The surface that the binder covered was mostly helical, with aliphatic and aromatic side chains interspersed with charged ones. It belonged to a glutathione transferase from the Pentapetalae, a group of flowering plants. The minibinder, 63 residues long, laid its second helix across this surface, with further contacts from its first helix, a strand and several loops. All the structures and changes in binding that we will go through were predicted by computation, and none was measured at the bench.

The target sequence: MQLLAESRAICRYISEKYASQGNIKLYGINPLEKASIEQWIEAESQSFNPPSGSLVFQLAFAPRMNIKQDEGLIKQSKEKLAKVLDVYDRRLGESRYLAGDDFTLADLSHLPNAQYLVNGTDVGELFTSRDNVGRWWEEISSRESWKKVVEMQSSSFPKS

The starting binder: MKSVKFELAGKTIYGLSLKQIDEAIELIKKLFKEKAKNPDEPLPAMIMYLGGIYEIKDGIEKR

Folding the sequences together gives this model.
Amino acid sequence: MQLLAESRAICRYISEKYASQGNIKLYGINPLEKASIEQWIEAESQSFNPPSGSLVFQLAFAPRMNIKQDEGLIKQSKEKLAKVLDVYDRRLGESRYLAGDDFTLADLSHLPNAQYLVNGTDVGELFTSRDNVGRWWEEISSRESWKKVVEMQSSSFPKS
Amino acid sequence: MKSVKFELAGKTIYGLSLKQIDEAIELIKKLFKEKAKNPDEPLPAMIMYLGGIYEIKDGIEKR
């Protein structure tokens, strides 16, 4: 939990420090864009992360650690994540990315947990069965920057 | 403000120069290898951090 909060803060820092050299739109260029991005980072932290993080641990990590899966928690977390993705699907029907027309930290913050779930579990259908969420996932997960991360993760992680 | 602290594999890093970004990537690679047997909750956080770094580096490399 604390490392996730630190990574969001660090990503804000490097986005601003290197904005003129790197990706100026990643954290927005004016207060209104920053506020929109912050709104959706908060949605990730408060609504998306708890159920998706539980599913990542239960479905992707616990089996490799020989930890017994909590079936009740898995069921509850699937239901919560489905409701979050219903909200996202409506928003993404009106907007290309969560915070607007450009890929930002708001979208990026969803990639780690979603990658684990879509790439290796039947829970991935929660993303791909929703038209707008599915389109959004394909767009954000196909970025060259993210492909580099996935390649690094794949060499360190078994596929299953 | 003196600097922004960043801790990786027990090391404290102040600021993030381009050289320090490359060093952070190599430390994360080592951590992925070490955690391959026993993954835990910090892995998604380190992965998000890499995503942010590569978004920045890809932009810099195009200039």
């Amino acid at each position: 939990m604390q490392l996730l909060a630190e990574s969001r803060a660090i990503c804000r820092y490097i986005s601003e420090k290197y904005a003129s050299q790197g990706n100026i739109k990643l954290y927005g260029i004016n207060p209104l864009e920053k506020a929109s991005i912050e709104q959706w980072i908060e949605a990730e932290s408060q609504s998306f992360n708890p159920p998706s993080g539980s599913l990542v641990f239960q479905l992707a990590f616990a089996p490799r650690m020989n930890i017994k899966q909590d079936e009740g928690l898995i069921k509850q977390s699937k239901e919560k994540l489905a409701k979050v993705l219903d909200v996202y699907d409506r928003r993404l029907g009106e907007s290309r990315y969560l915070a607007g027309d450009d890929f930002t930290l708001a979208d990026l913050s969803h990639l780690p947990n979603a990658q684990y779930l879509v790439n290796g579990t039947d829970v991935g259908e929660l993303f791909t069965s929703r038209d707008n969420v599915g389109r959004w996932w394909e767009e954000i997960s196909s970025r060259e920057s993210w492909k580099k991360v996935v390649e690094m993760q794949s060499s360190s992680f078994p596929k299953s | 403000m003196k600097s922004v602290k960043f801790e990786l594999a027990g090391k404290t890093i102040y600021g993030l120069s381009l050289k320090q970004i490359d060093e952070a990537i190599e430390l994360i690679k080592k951590l992925f290898k070490e955690k391959a047997k026993n993954p835990d909750e910090p892995l998604p956080a380190m992965i998000m951090y890499l995503g942010g770094i590569y978004e920045i580096k890809d932009g810099i490399e195009k200039r």

Each mutant was made from, and compared with, the best design so far, which we will call the reference. At first, that was the starting binder.

## Mutant 1: I25R and D58P

With I25R and D58P, predicted binding was reduced. Binder Ile25 had only grazed target Met152, but Asp58, in the second helix, had made a hydrogen bond to target Ser145 and a salt bridge to Lys148. The mutant could not be placed reliably, so we can only infer that proline removed those links or strained the helix.

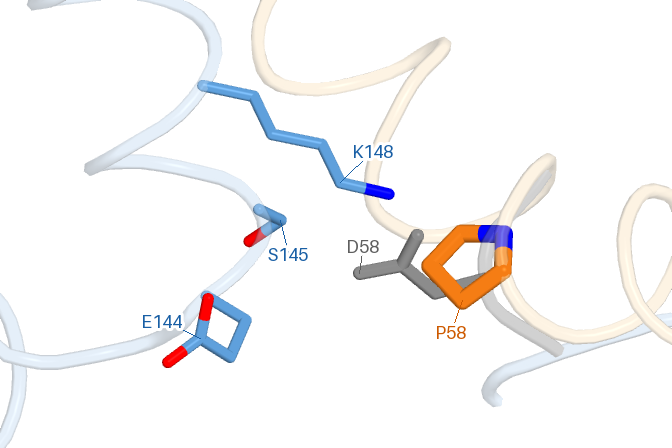
D58P near target Glu144, Ser145 and Lys148, with the old side chain gray, the new one orange and target residues blue. Throughout, dashed lines are the polar contacts of just the one model drawn; the text follows the consensus of the predictions, so the two can differ.

## Mutant 2: K29W and Y54S

The pair K29W and Y54S came out behind in the prediction. Binder Lys29 had rested against target Met152, and binder Tyr54 had covered target Ser145, Lys148, Val149 and Met152. No trustworthy complex emerged. Serine probably could not cover what the ring had, though the bulky tryptophan may also have interfered.

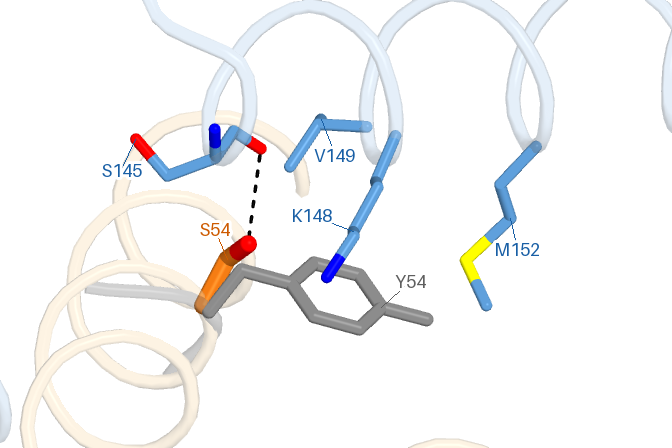
Y54S beside target Ser145, Lys148, Val149 and Met152.

## Mutant 3: I28F and L50P

Computed binding went down with I28F and L50P. Binder Ile28 had brushed target Met152, while binder Leu50 had met both that residue and Val149. The new arrangement was uncertain, but a proline within the second helix, unable to donate a backbone hydrogen bond, was a plausible culprit.

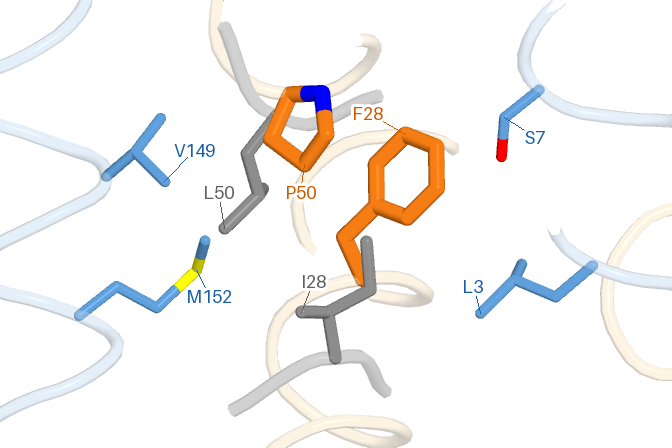
L50P and I28F with target Leu3, Ser7, Val149 and Met152.

## Mutant 4: G51S and G52L

G51S and G52L together reduced predicted binding. Both second-helix glycines had lightly touched the target, Gly51 near its Trp146 and Val149, and Gly52 near its Cys11 and Ile14. There may have been little room for side chains, although we had no dependable structure in which to check.

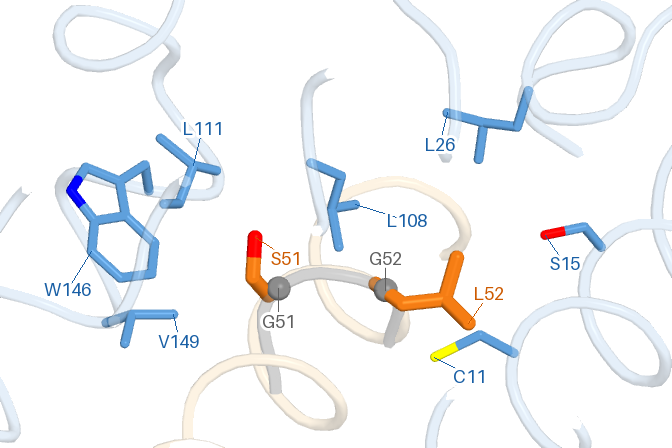
G52L and G51S among target Cys11, Leu108, Trp146 and Val149.

## Mutant 5: I47L

With I47L alone, predicted binding was greatly improved. From the second helix, Ile47 had nestled against target Pro112, Tyr116, Trp146, Val149 and Gln153. Leucine kept all but Trp146, and binder Leu50 lost its contacts with target Val149 and Met152, so added contacts were not the explanation. Leucine branches farther from the backbone, which may have suited both the helix and this largely hydrophobic pocket. This mutant became the reference.

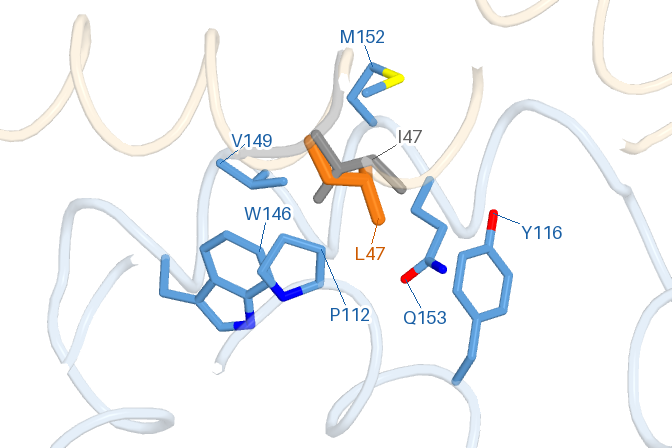
I47L amid target Pro112, Tyr116, Trp146, Val149 and Gln153.

## Mutant 6: A36L and R63V

A36L with R63V came out far behind in the prediction. In the first helix, Leu36 kept alanine's contact with target Phe157 and added Ser156. At the binder's tail, valine gave up arginine's faint touch on target Gln21. Elsewhere, binder Glu7 came close to the like-charged target Glu6, a possible penalty, but these shifts did not clearly explain so large a drop.

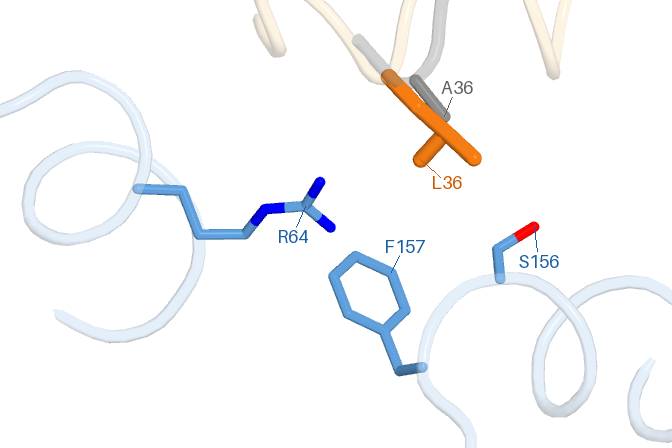
A36L near target Arg64, Ser156 and Phe157.

## Mutant 7: G15V and L16D

Computed binding went up with the loop mutations G15V and L16D. Where glycine had made no lasting contact, Val15 lay against target Tyr13 and Ile14, and its backbone took over the hydrogen bond to target Tyr18 from binder Leu16. The new Asp16 hydrogen-bonded to target Tyr13. Either the hydrophobic cover or the polar link could have helped, and both mutations were carried forward.

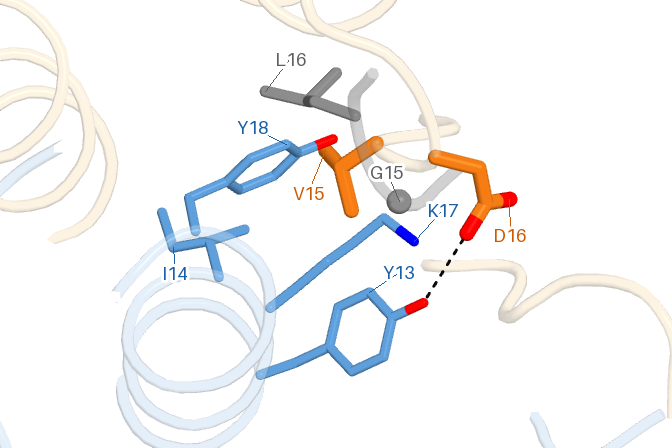
L16D and G15V by target Tyr13, Ile14, Lys17 and Tyr18, with the old binder superimposed on the new pose.

## Mutant 8: D40H and I60L

Predicted binding was reduced by D40H and I60L. Histidine lost the loop aspartate's marginal contact with target Phe57 and Phe61. Leu60 reached target Tyr18 and Ile24 as well as isoleucine's partner, Gln21, while binder Leu18 lost its hold on target Tyr18. The extra reach may simply have displaced a useful contact.

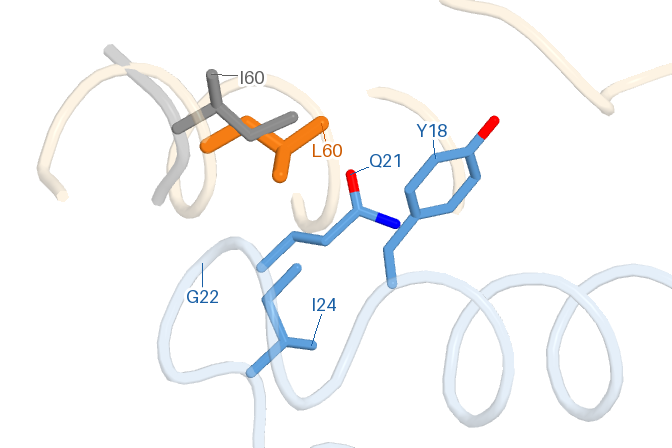
I60L alongside target Tyr18, Gln21 and Ile24.

## Mutant 9: F6Q and R63L

F6Q and R63L sent computed binding down. On the binder's strand, Phe6 had spanned target Ile10 and Tyr13, whereas glutamine met only Ile10. Leu63 stayed beside target Gln21 but lacked arginine's hydrogen bonds to the target backbone at Ser20 and Gln21. Either loss could have mattered.

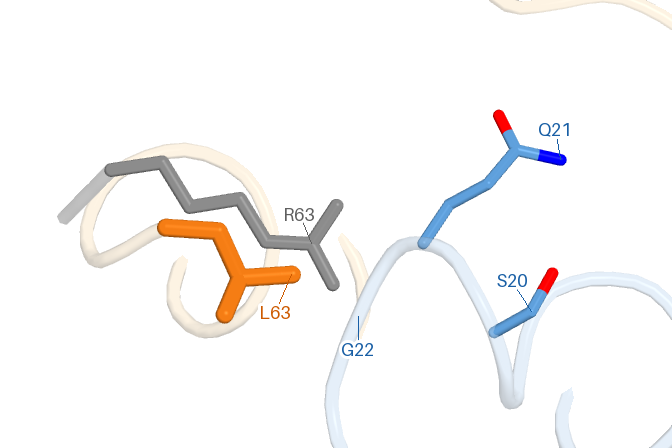
R63L next to target Ser20, Gln21 and Gly22.

## Mutant 10: Y54K

On its own, Y54K came out behind in the prediction. Lysine touched the same target residues as tyrosine, namely Ser145, Lys148 and Val149, although some other contacts with target Met152 and Phe157 disappeared. A flexible chain presumably covered this patch less well than a ring, and it brought a positive charge near target Lys148.

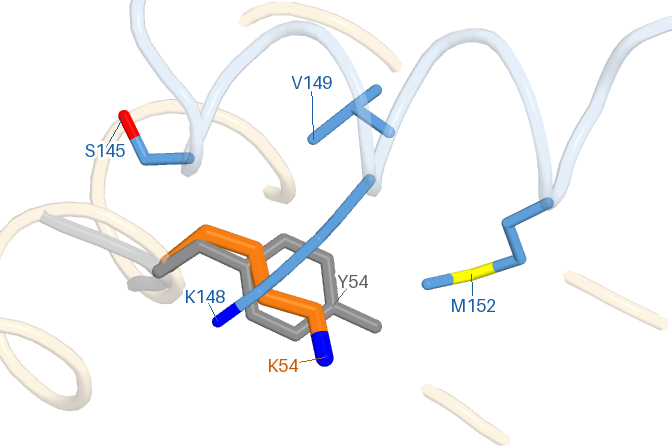
Y54K against target Ser145, Lys148, Val149 and Met152.

## Mutant 11: F6M and Y54E

With F6M and Y54E, predicted binding was sharply reduced. Met6 kept target Ile10 but lost Tyr13, Glu54 lost target Val149, and binder Asp58 let go of target Ser145. You might have expected glutamate to suit target Lys148. Yet neither charge had fared well at binder position 54, suggesting that the ring's broad surface mattered more, though F6M may have shared the blame here.

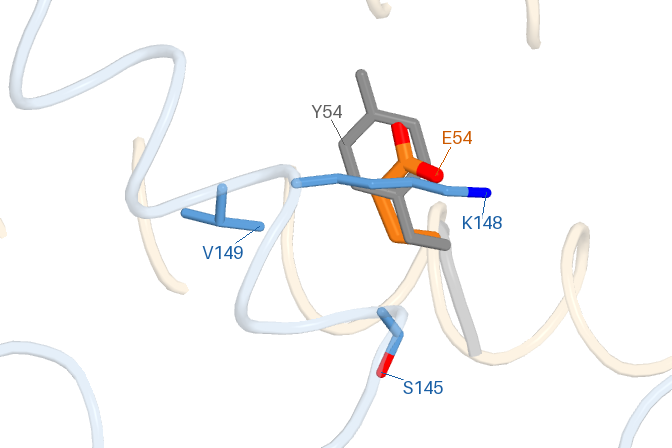
Y54E facing target Ser145, Lys148 and Val149.

## Mutant 12: G59A

G59A left predicted binding essentially unchanged. Glycine, late in the second helix, had skimmed target Gln21 and Gly22, and alanine's methyl group settled against the latter. A few contacts elsewhere slipped, perhaps offsetting that gain. The reference kept its glycine.

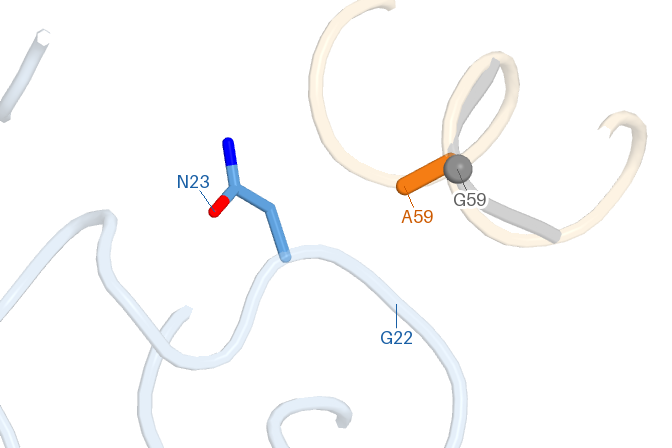
G59A close to target Gly22 and Asn23.

## Mutant 13: A36V and I56G

Computed binding went down steeply with A36V and I56G. Val36 traded target Phe157 for Ser156. Binder Ile56 had pressed against target Ile14 and Tyr18, whereas glycine scarcely reached Ile14. Removing that side chain probably left a hydrophobic gap and loosened the second helix, but its effect was not separated from that of A36V.

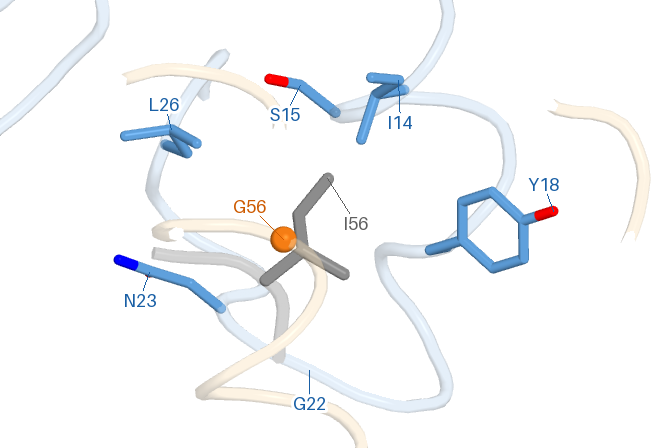
I56G with target Ile14, Tyr18 and their neighbors.

## Mutant 14: F32Y and I56V

F32Y with I56V came out ahead in the prediction. In the first helix, Tyr32 preserved phenylalanine's contacts with target Met152, Gln153, Ser156 and Phe157 and added a hydrogen bond to target Tyr116. Val56, unlike glycine, still reached both of isoleucine's partners, target Ile14 and Tyr18. The new hydroxyl offered an appealing explanation, but valine may have contributed too. Both entered the reference.

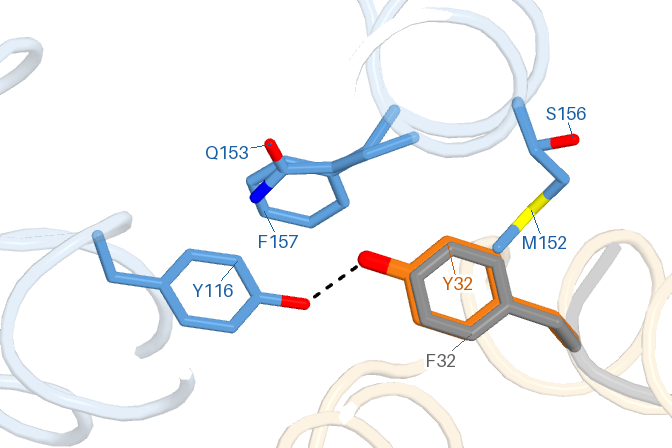
F32Y among target Tyr116, Met152, Gln153, Ser156 and Phe157.

## Mutant 15: P42D and Y49A

Predicted binding was improved by P42D and Y49A. Asp42 touched target Leu3, as proline had, from the start of the second helix, where a negative charge is often stabilizing. Ala49 kept target Ser7 but gave up Ile10, while binder Leu8 gained contact with target Glu6 and Ile10. Removing the ring may have let the strand settle closer. The two mutations were carried forward together, their separate effects unknown.

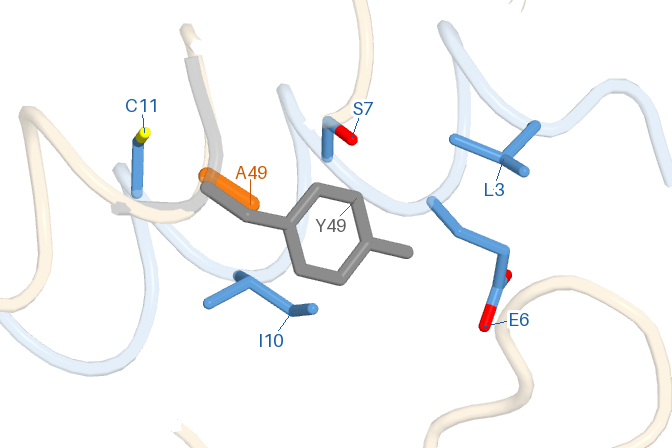
Y49A near target Glu6, Ser7 and Ile10.

## Mutant 16: D40Y

The single mutation D40Y reduced predicted binding. Aspartate had only fringed target Phe57 and Phe61, and tyrosine merely grazed Phe61, making little of its aromatic neighbors. Some contacts elsewhere were lost, including that of binder Pro44 with target Pro112, but the local contacts offered no clear cause.

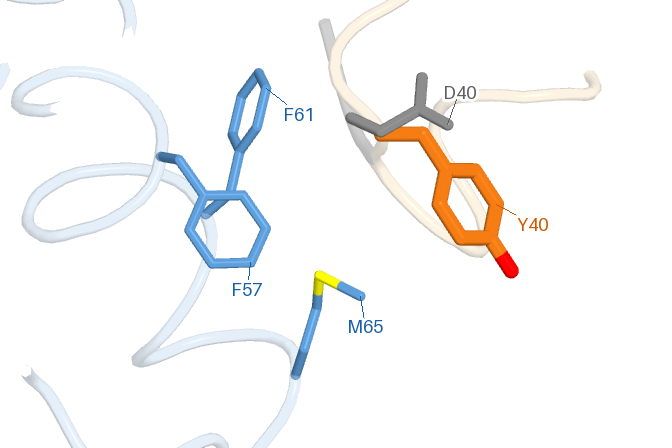
D40Y beside target Phe57, Phe61 and Met65.

## Mutant 17: F6Y and I53Y

The mutant carrying F6Y and I53Y came out behind in the prediction. Binder Phe6 had covered target Ala9, Ile10 and Tyr13, of which tyrosine retained only Ile10. Tyr53 added target Ile14 to isoleucine's contact with Ile10, while binder Leu8 lost target Glu6 and Ile10. The larger side chains may have crowded the strand away.

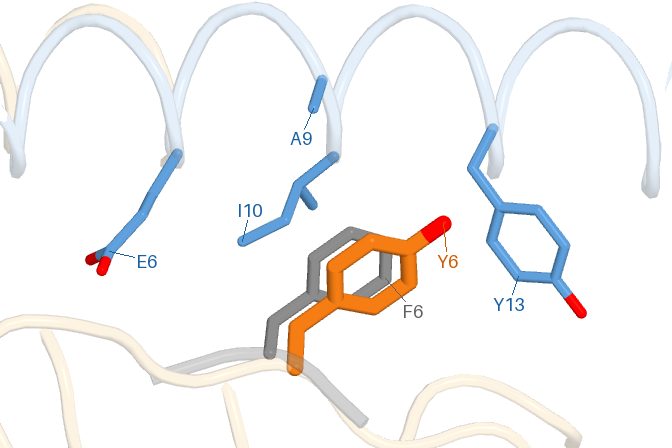
F6Y opposite target Glu6, Ala9, Ile10 and Tyr13.

## Mutant 18: P39E and L47V

With P39E and L47V, computed binding went down. Glu39 exchanged the loop proline's contact with target Phe61 for a salt bridge to target Arg64. Val47 gained target Trp146 and Gln153 but lost Tyr116. Valine, like the original isoleucine, branches next to the backbone, so the result fitted a preference for leucine's shape, though losing the proline could also have hurt.

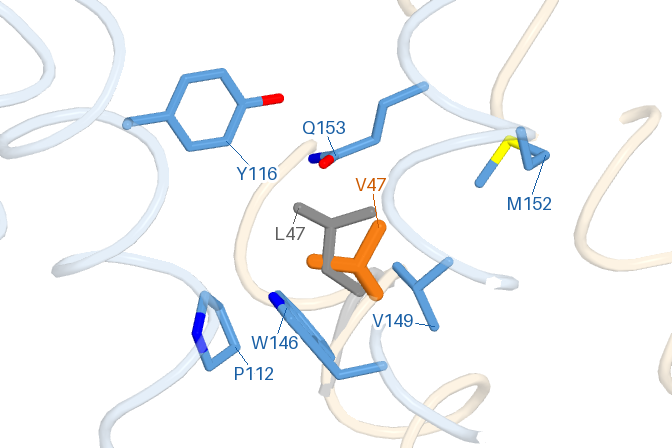
L47V amid target Pro112, Tyr116, Trp146, Val149 and Gln153.

## Mutant 19: D40N and M48F

Combining D40N and M48F reduced predicted binding. Asn40, like aspartate, hardly engaged the target. Binder Met48 had threaded among target Leu4, Arg8, Ser109 and Pro112; phenylalanine lost Leu4 and Pro112 and picked up Ser7, Cys11 and Leu108. A rigid ring may have fitted less well than flexible methionine, but every mutant that replaced Asp40 had also fallen behind.

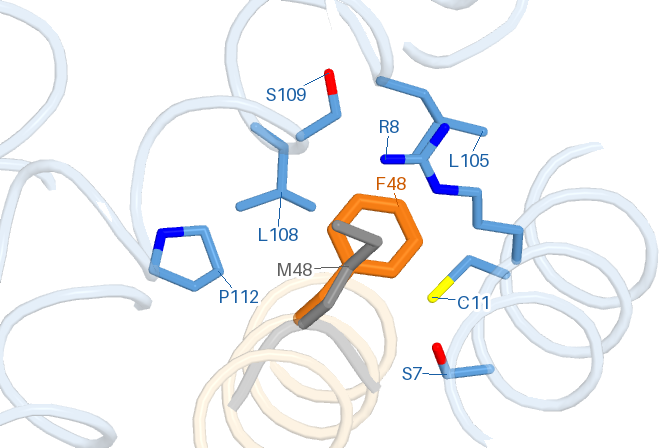
M48F surrounded by target Ser7, Arg8, Cys11, Leu108, Ser109 and Pro112.

## The design and its target

The best design was mutant 15, which carried G15V, L16D, F32Y, P42D, I47L, Y49A and I56V. Its complex was modelled with confidence, and its predicted binding was greatly improved over the start.

Its sequence: MKSVKFELAGKTIYVDSLKQIDEAIELIKKLYKEKAKNPDEDLPAMLMALGGIYEVKDGIEKR

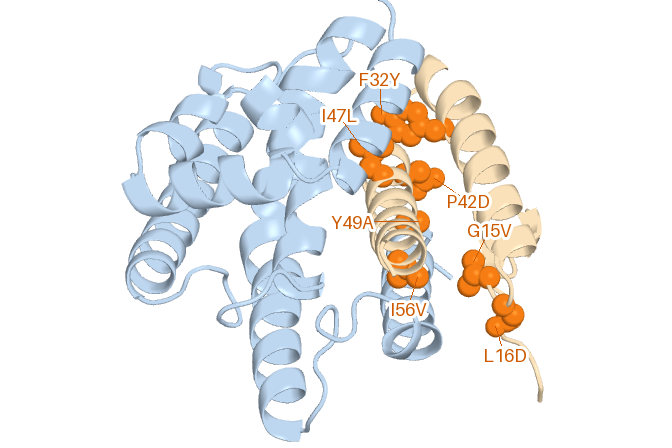
The whole final complex, with the target pale blue, the binder pale orange and the side chains that differ from the start as orange spheres.

So what did this target want? The predictions favored a largely hydrophobic face on the binder's second helix. The clearest evidence, from single mutations, supported leucine at 47 against target Pro112, Tyr116 and Val149, and tyrosine at 54 across target Lys148 and Val149. Paired mutations pointed more tentatively to flexible methionine at 48, small residues at 49, 51 and 52, a compact aliphatic side chain at 56, and aspartates at 42 and 58, the latter pairing with target Lys148.

Around that helix, the predictions favored binder Phe6 and Val15 over the patch formed by target Ile10, Tyr13 and Ile14, with hydrogen bonds from binder Asp16 to target Tyr13 and from binder Tyr32 to target Tyr116. They also favored leaving binder Ala36, Asp40 and Arg63 alone. They argued against prolines within the second helix, a charge at 54, stripping away the side chain at 56, and added bulk where the helix already lay close to the target.